Side-chain swaps in a minibinder against a phage head-tail adaptor

The starting design was a 92-residue minibinder modelled against a phage head-tail adaptor, with its first helix lying across the target's strands and its second strand paired with one of them. All structures and binding outcomes described here were predicted by computation, and none was measured.

Target sequence: MKIGKMDKRITLLRPIPSEDGYGGFHTDYEEEGKIWAQVIQTNYAEQEAQGTLMNREQLRLKIRPRKDIRRGWQFKLSGEIYEIETVDNTYRDSTTLIVHRYEQGV

Starting binder sequence: ELEIRIEDEGLTRERAFEMARRLIEEYGVRFRGKFRPAKGPLPPTLEIKIESREDARAIGGEPEAAPAGRSRLIRRLARLLNVNPDKVYLNQ

Folding the sequences together gives this model.
């Protein structure tokens, strides 16, 4: 979607490797920038994780077209961190992101 | 969660870091890893913990699937990281 509907500001987080100095490695994140996005769909599902019921929130977002974002990137939206699971660049005028996060269920 | 142990006689800390970089940057895999240098008769090792099925699937495997799925994951990991598939061990 285009102008007027991209009203969410997200902060992109790019995954990078990080060392602990003792032979350990882990995934860390580097801020890549802030962009505008449109949330075009929201879905919720309950899921059990680590013995606890969790809600899995999935969003479909549209952003301006770009080719550097891959699965495994994250972003912040309204104080929450979402993980990018799918990047769809098939349309010339937009990039679509499928993302999710978990929150504790009630 | 999927635990992987890789043994490679030519493995160094620098090469282990490059393997980590490829998994993270090229495949979007979130993991914890630990490199251990050779000790006595034991070869150098890299231990990897991948905490989500989505990340294991990105490498091309279903870690909880039938034995064929585990073999495919081992082969893909070995090819991606340029190590001997017979020295890649999965533990779940």
């Amino acid at each position: 979607m285009k102008i007027g509907k991209m009203d969410k500001r997200i902060t992109l987080l790019r995954p990078i490797p990080s060392e602990d100095g003792y032979g350990g490695f882990h995934t860390d994140y580097e801020e890549e920038g802030k962009i505008w996005a449109q949330v075009i769909q929201t879905n919720y599902a309950e899921q059990e994780a680590q013995g606890t019921l969790m809600n899995r929130e999935q969003l479909r977002l549209k952003i301006r077209p770009r080719k550097d974002i891959r699965r495994g990137w994250q972003f912040k939206l309204s104080g929450e961190i979402y993980e990018i699971e799918t990047v769809d660049n098939t349309y010339r005028d937009s990039t679509t992101l499928i993302v999710h996060r978990y929150e504790q269920g009630v | 969660e999927l635990e992987i142990r890789i043994e490679d006689e030519g493995l160094t800390r620098e090469r282990a870091f490059e393997m980590a970089r490829r998994l993270i940057e090229e495949y979007g895999v979130r993991f914890r890893g630990k490199f251990r240098p050779a000790k006595g008769p034991l070869p150098p090792t890299l231990e990897i913990k991948i905490e989500s099925r989505e990340d294991a699937r990105a490498i091309g495997g279903e870690p909880e699937a039938a034995p064929a799925g585990r073999s495919r994951l081992i082969r893909r990991l070995a090819r991606l990281l340029n190590v001997n598939p017979d020295k890649v061990y999965l533990n779940q």

On the binder's first helix, Ala16, Phe17 and Ala20 rested against target Phe25, while Phe17, Arg21, Ile24 and Glu25 gathered around target Pro17. In the binder's second strand, Phe31, Gly33 and Phe35 made backbone hydrogen bonds to target Thr27, Phe25 and Gly23, respectively. Salt bridges joined binder Arg13 to target Glu19, binder Arg30 to target Glu83, and binder Asp55 to target Arg71. Each variant was made from the best design so far, called the current lead, and compared with it.

Variant 1 combined I24E, E26G and E54Q. Predicted binding after these swaps was much weaker. Binder Ile24 had lain against target Pro15, Ile16, Pro17 and Thr27, whereas binder Glu26 only grazed target Arg70, and binder Glu54 target Arg71 and Tyr102. The variant could not be placed reliably on the target. A charge in a largely nonpolar patch was a likely cause, though this variant did not separate the swaps.

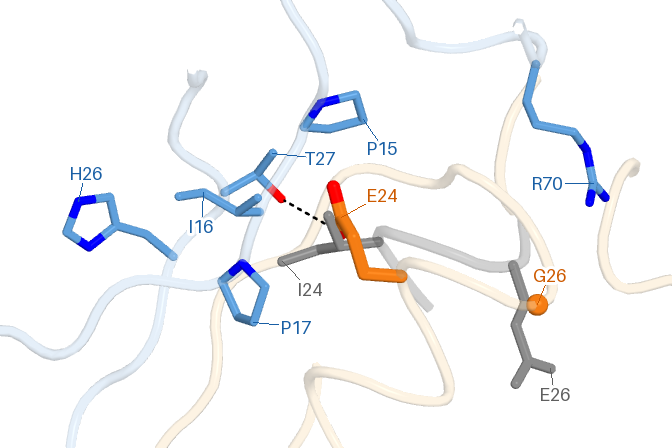
I24E and E26G, with old side chains in gray, new ones in orange, and target Pro15, Ile16, Pro17, His26, Thr27 and Arg70 in blue. Only one of the repeated predictions is pictured each time, with dashes for its possible hydrogen bonds; the discussion ignores those that don't recur across predictions.

Variant 2 carried I24E alone. Per the model, this swap probably lowered affinity for the target sharply. Again no dependable binding arrangement emerged, so this one change in the first helix was enough to disrupt the modelled complex. Isoleucine suits a surface of proline rings and aliphatic groups, where glutamate would presumably have to shed water without finding a compensating charge.

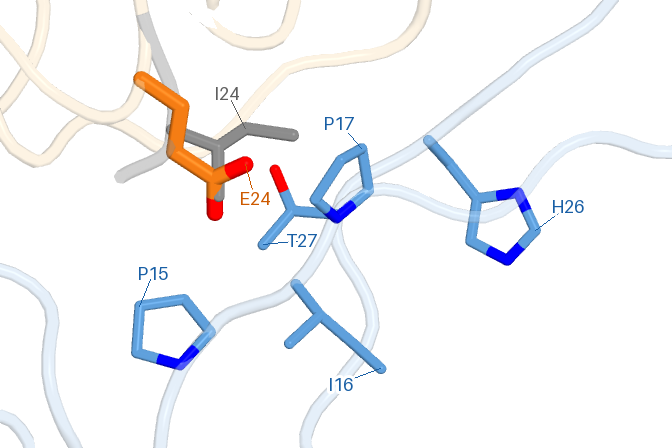
I24E beside target Pro15, Ile16, Pro17, His26 and Thr27.

Variant 3 placed R32Y and G33F in the second strand. With them, the modelled complex seemed more loosely bound. Binder Arg32 had only brushed target Phe25 and His26; the tyrosine leaned on both and hydrogen-bonded to target Asp20. Binder Phe33 kept the backbone bond to target Phe25 and added side-chain contact. However, binder Gly28 lost its backbone bond to target Arg71, suggesting that the rings were accommodated at a cost elsewhere.

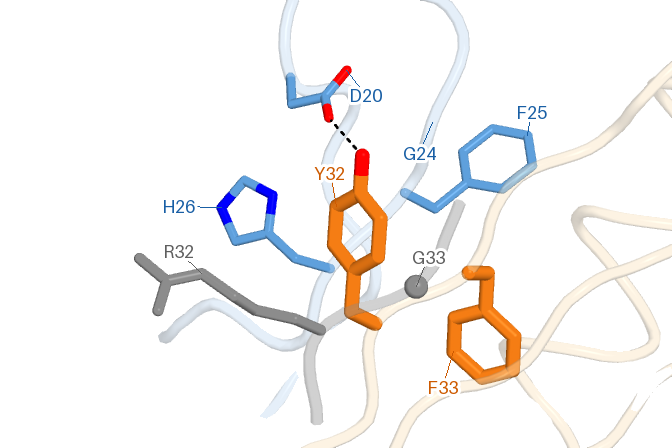
R32Y and G33F with target Asp20, Gly24, Phe25 and His26.

Variant 4 combined F17I, I24S and F31W, and the bottom line was much poorer predicted binding. Binder Phe17 had spanned target Pro17, Glu19 and Phe25, and binder Phe31 had bonded to target Thr27 through its backbone. No trustworthy placement was found for the variant. Shrinking binder residues 17 and 24 plausibly stripped nonpolar surface from the helix, although the bulky tryptophan may also have contributed.

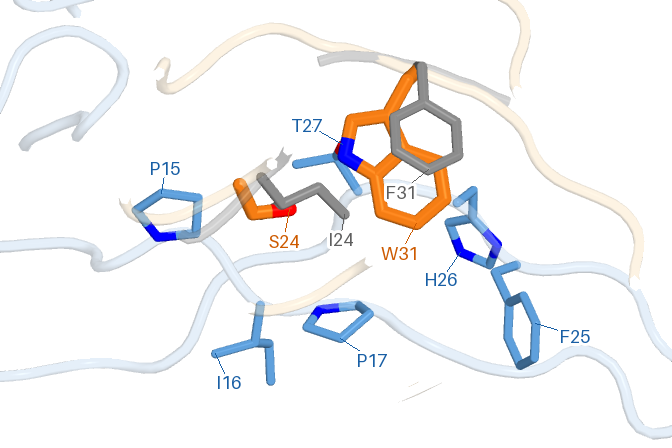
F31W and I24S with target Pro15, Ile16, Pro17, Phe25, His26 and Thr27.

Variant 5 paired L2F with K34L. Binding after these swaps was predicted to be stronger, and the variant became the current lead. Binder Lys34 had hydrogen-bonded to the backbone of target Tyr22; leucine instead settled against Gly23 in the same target loop, where the lack of a side chain leaves the backbone accessible. Binder residue 2, in the first strand, had no persistent target contact in either form. Neither swap could be credited separately.

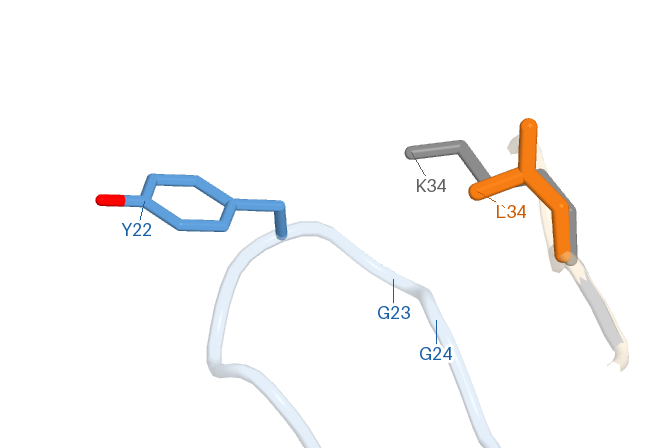
K34L beside target Tyr22, Gly23 and Gly24.

Variant 6 introduced E26D and V29W. Per the model, they probably left affinity about the same, and they were not kept. In the current lead, binder Glu26 made a backbone hydrogen bond to target Arg70, which aspartate only skimmed. Binder loop residue 29 kept its backbone bond to target Thr27, an interaction that needs no particular side chain, and the tryptophan ring found no new partner.

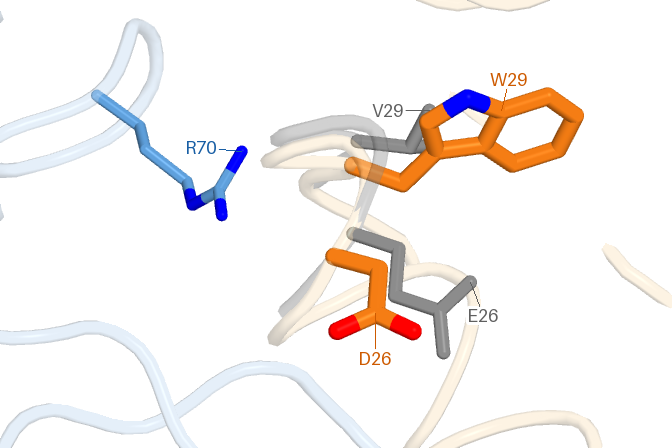
V29W and E26D with target Arg70.

Variant 7 carried G33E and D55N. With these, the computed complex seemed far more loosely bound, and its geometry was uncertain. Binder Gly33 had paired with the backbone of target Phe25, and Asp55, on the binder's second helix, had formed a salt bridge with target Arg71. One swap put a charge near an aromatic ring and the other removed the charge needed for the bridge; either could have been responsible.

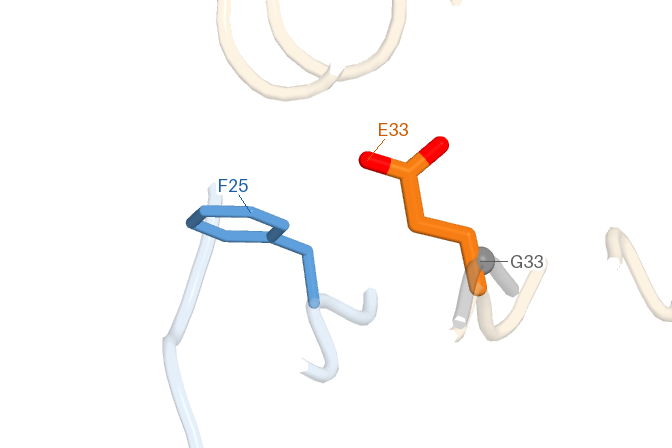
G33E beside target Phe25.

Variant 8 combined A16N and L34Y, and the net prediction was poorer binding. Binder Tyr34 touched target Gly23 and recovered the hydrogen bond to the target Tyr22 backbone. Binder Asn16 still met target Phe25, which gained contact with binder Phe31 but lost binder Ala20. Binder Glu25 and Val29 also parted from target Pro17 and Thr27, respectively. The larger residue at position 16 may have nudged the helix out of place.

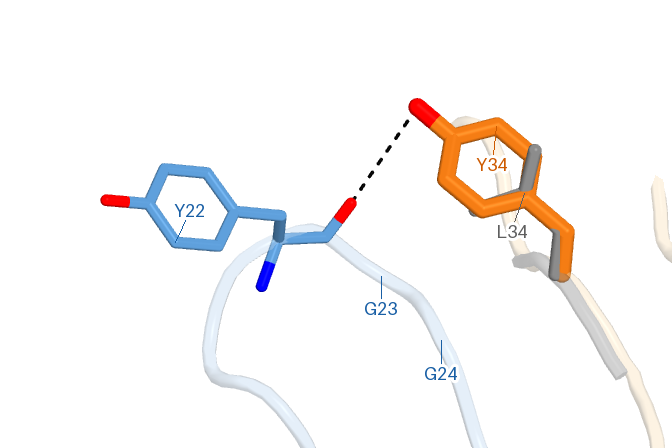
L34Y with target Tyr22, Gly23 and Gly24.

Variant 9 replaced two glycines through G28W and G33L. Predicted binding afterward was much weaker. Binder loop residue 28 exchanged its backbone bond to target Arg71 for contact with target Arg14, Pro15, Arg70 and Trp73. Binder Leu33 kept its strand pairing and pressed against target Phe25. Although binder Arg13 reached target Gly23, binder Ala20, Arg21 and Ile24 lost their respective contacts with target Phe25, Pro17 and Thr27, as though the added bulk had levered the helix away.

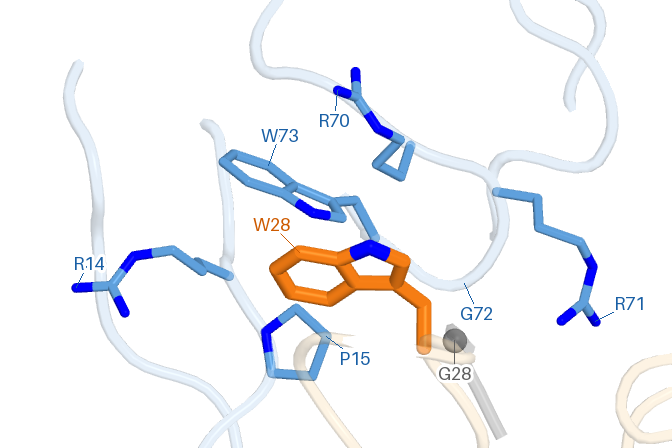
G28W among target Arg14, Pro15, Arg70, Arg71, Gly72 and Trp73.

Variant 10 altered the first helix with F17H, R21A and E26I. The model indicated that these probably lowered affinity. Binder His17 stayed against target Pro17 and Phe25 and hydrogen-bonded to target Glu19, but that glutamate lost its salt bridge to binder Arg13. Binder Ala21 still reached target Pro17, while binder Ile26 gave up the bond to target Arg70. Binder Ala20 and Glu25 lost their packing too, so the new hydrogen bond apparently did not offset a less well seated helix.

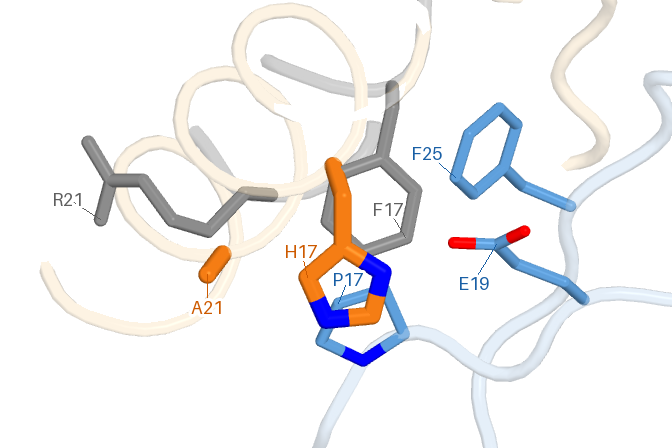
F17H and R21A with target Pro17, Glu19 and Phe25.

Variant 11 paired R13I with G33A, and the modelled complex seemed more loosely bound. Binder residue 13 traded its salt bridge with target Glu19 for nonpolar contact with target Phe25, which binder Ala33 also touched while keeping its backbone bond. Binder Glu25 shifted from target Pro17 to a backbone bond with target Arg70, and binder Phe31 met target His26. The lost charge pair or crowding by the new methyl group could have explained the result.

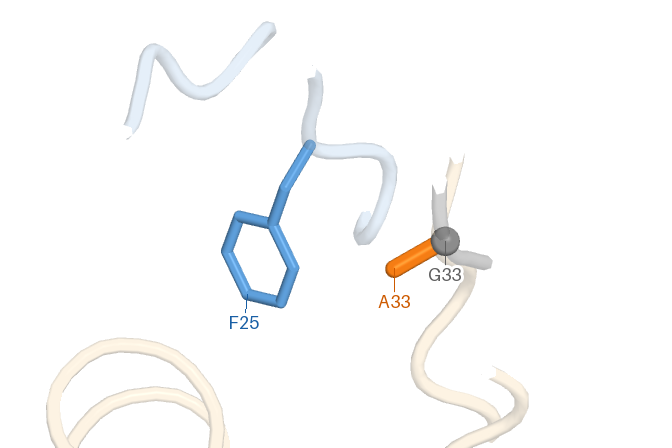
G33A beside target Phe25.

Variant 12 combined G10R, G33A and E62D. The bottom line was poorer expected binding. Binder loop residues 10 and 62 had no lasting target contact before or after. Binder Ala33 again added contact with target Phe25, binder Glu25 again moved from target Pro17 to Arg70, and binder Ala20 lost target Phe25. The recurrence suggested that even a methyl group at position 33 disturbed the helix, although G33A was not tested alone.

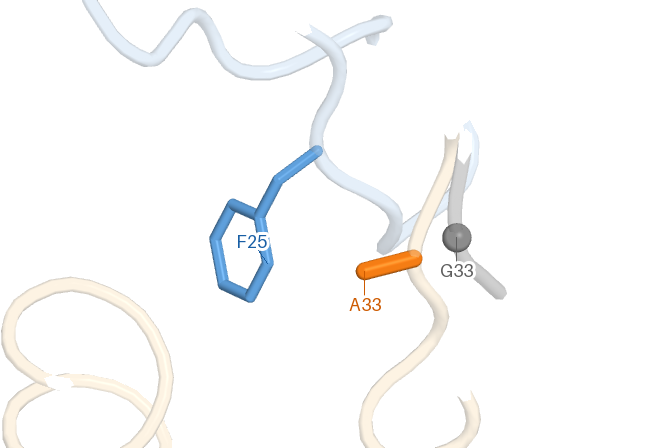
G33A with the neighbouring target residue Phe25.

Variant 13 introduced R21L, E25L and L34V. Computed binding after these swaps was much weaker. Binder Arg21 and Glu25 had flanked target Pro17, and binder Leu34 had rested on target Gly23, but the variant had no reliable bound structure for comparison. Leucine might seem a natural partner for proline; however, arginine and glutamate one turn apart can stabilize a helix, and that support may have been lost.

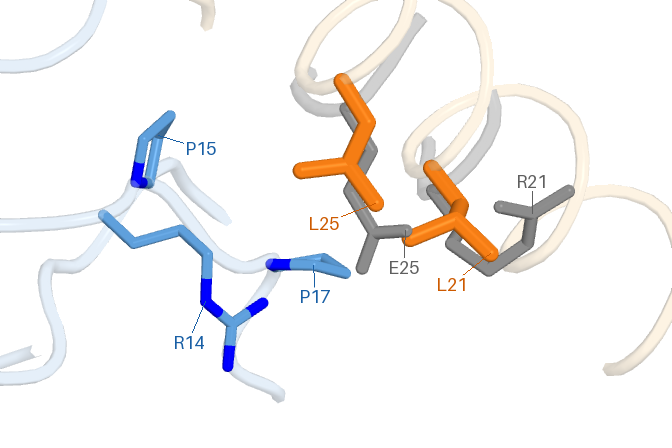
E25L and R21L with target Arg14, Pro15 and Pro17.

Variant 14 carried only A16M. Per the model, it probably reduced affinity for the target. Methionine contacted target Phe25 as alanine had, and binder Phe31 and Arg32 gained contact with target Phe25 and His26, respectively. Meanwhile, binder Arg21 left target Pro17 and binder Val29 lost its bond to target Thr27. The variant containing A16N had lost that same bond, pointing to size more than polarity as the difficulty at this position.

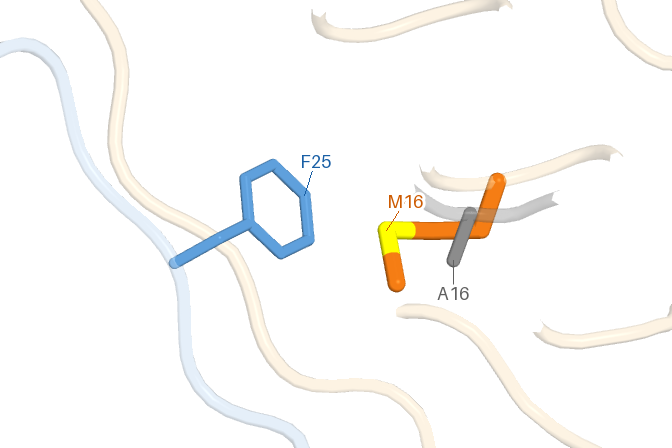
A16M beside target Phe25.

Variant 15 made the single swap F31M. With it, the predicted complex seemed more tightly bound, and this became the current lead. Binder Met31 preserved the second strand's backbone hydrogen bonding to target Thr27, and the only new contact lay elsewhere, between binder Arg13 and target Gly21. The contacts did not clearly explain the gain. A flexible nonpolar side chain may have let the strand and helix settle more comfortably than a rigid ring did.

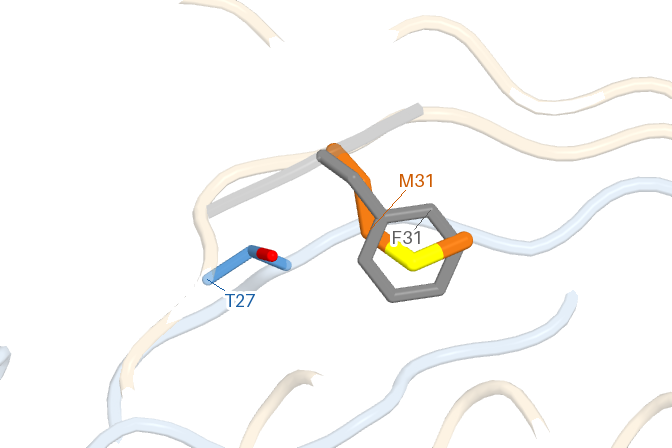
F31M beside target Thr27.

Variant 16 combined A20W, I24N and Y27D, all in the first helix, and the overall prediction was much poorer binding. Binder Trp20 extended beyond target Phe25 to Pro17 and His26, but binder Asn24 retained only a glancing contact with target Thr27, and binder Asp27 lost the backbone bond to target Arg71. Binder Arg13, Glu25 and Val29 also lost their respective links to target Gly21, Pro17 and Thr27. The large ring apparently could not make up for the nonpolar contact that isoleucine had supplied.

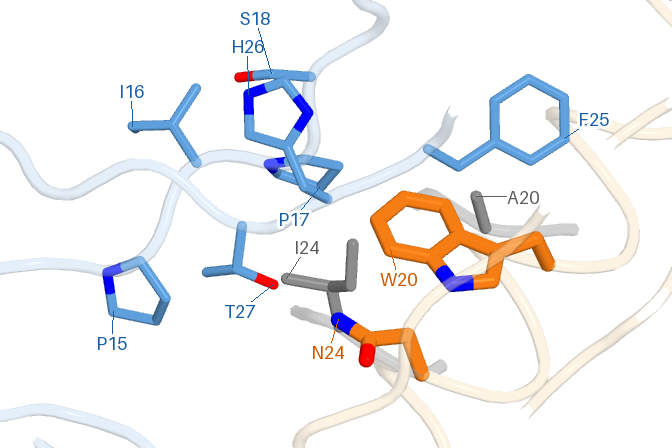
I24N and A20W with target Pro15, Ile16, Pro17, Ser18, Phe25, His26 and Thr27.

Variant 17 placed A58L in the second helix. Binding after this swap was predicted to be weaker. Both alanine and leucine lay against target Arg71, but binder Tyr27 lost its backbone bond to that arginine, and binder Arg13 left target Gly21. The larger side chain plausibly displaced an arginine that several parts of the binder shared.

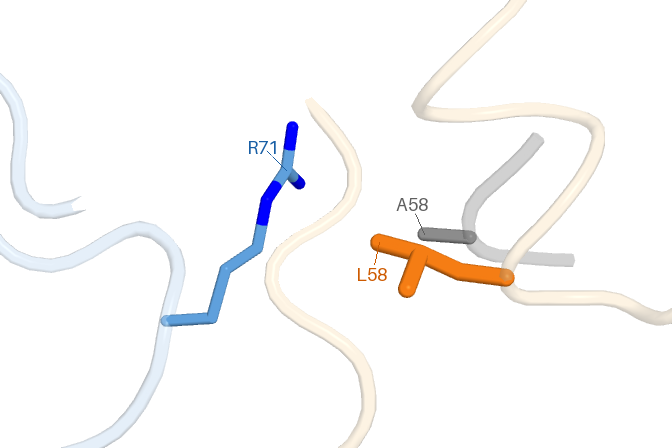
A58L beside target Arg71.

Variant 18 combined I24W, R30N and D55R. According to the model, these probably lowered affinity greatly, and the binder found no well-defined position. The swaps removed the charges with which binder Arg30 and Asp55 had engaged target Glu83 and Arg71, and set a positive charge near the latter. Tryptophan may also have been too large for the site around target Pro15 and Pro17. These effects could not be separated.

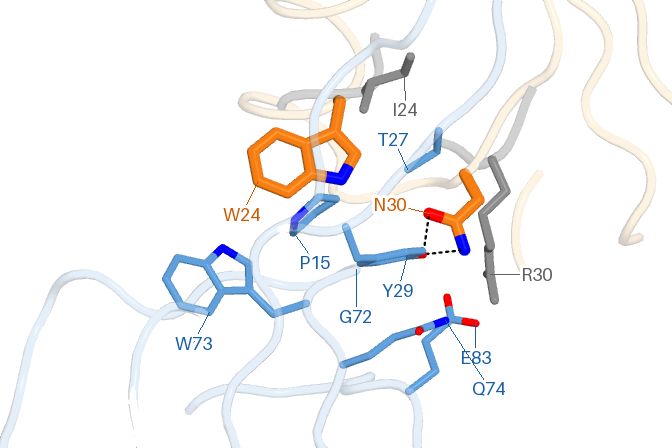
I24W and R30N with target Pro15, Thr27, Tyr29, Gly72, Trp73, Gln74 and Glu83.

Variant 19 carried L11I, L34K and I74A. With these, the modelled complex seemed more tightly bound, and the variant became the current lead. The restored binder Lys34 exchanged contact with target Gly23 for its original hydrogen bond to the target Tyr22 backbone, while binder Arg13 lost contact with target Gly21. Binder residues 11, in a loop, and 74, in the third helix, had no consistent target contact in either form. The contacts left the gain unexplained, and effects within the binder's own fold remained possible.

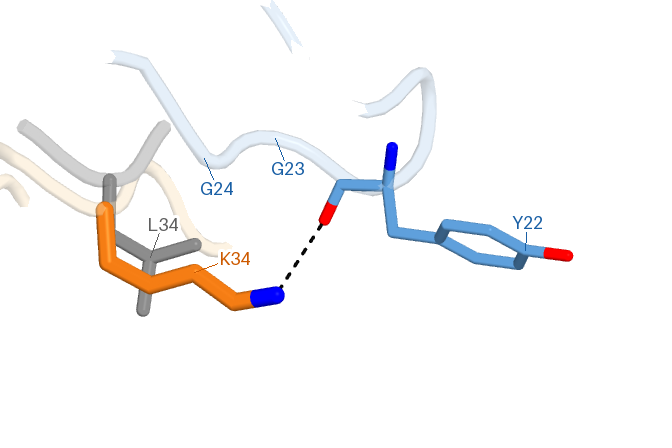
L34K beside target Tyr22, Gly23 and Gly24.

Variant 19 was the best design overall, with a confidently modelled interface and predicted binding far better than at the start. It carried L2F, L11I, F31M and I74A, position 34 having returned to lysine. Of these, only F31M had been tested alone or lay at a position in steady contact with the target.

Final binder sequence: EFEIRIEDEGITRERAFEMARRLIEEYGVRMRGKFRPAKGPLPPTLEIKIESREDARAIGGEPEAAPAGRSRLARRLARLLNVNPDKVYLNQ

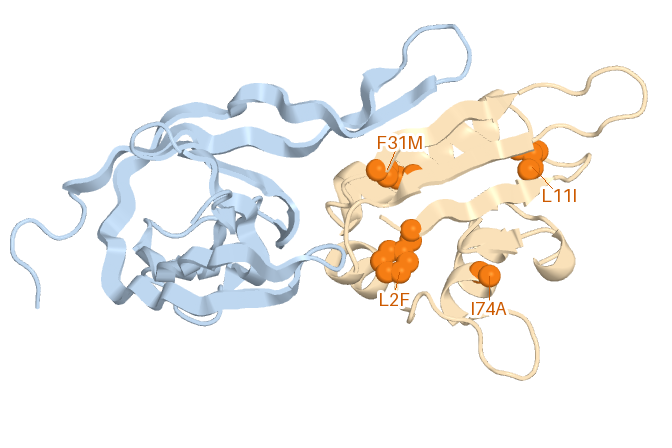
The whole final complex, with the target in pale blue, the binder in pale orange, and side chains that differ from the start as orange spheres.

Taken together, the predictions favored a binder that paired a strand with the target's Gly23 to Thr27 segment and laid a closely fitting helix over target Pro15, Ile16, Pro17 and Phe25. On that helix, the clearest preference was for a medium-sized nonpolar side chain, isoleucine, at position 24. Alanine was favored at binder position 16 and, on the evidence of combined swaps, so were Phe17, a small Ala20, and the charged pair Arg21 and Glu25. In the binder strand, methionine was preferred to phenylalanine at 31, every variant that replaced Gly33 fared worse, and both lysine and leucine appeared at 34 in improved designs.

Around this core, the predictions favored keeping binder Arg13, Arg30 and Asp55 opposite target Glu19, Glu83 and Arg71, although none was changed in isolation. They also favored a small Ala58 and Gly28 in the binder, leaving target Arg71 within reach of the backbone at binder positions 27 and 28. The changes to avoid were a charge or polar group at binder position 24, loss of the salt bridges, and extra bulk at binder positions 16, 20, 28, 33 and 58, where larger side chains often gained local contacts while established ones were lost elsewhere.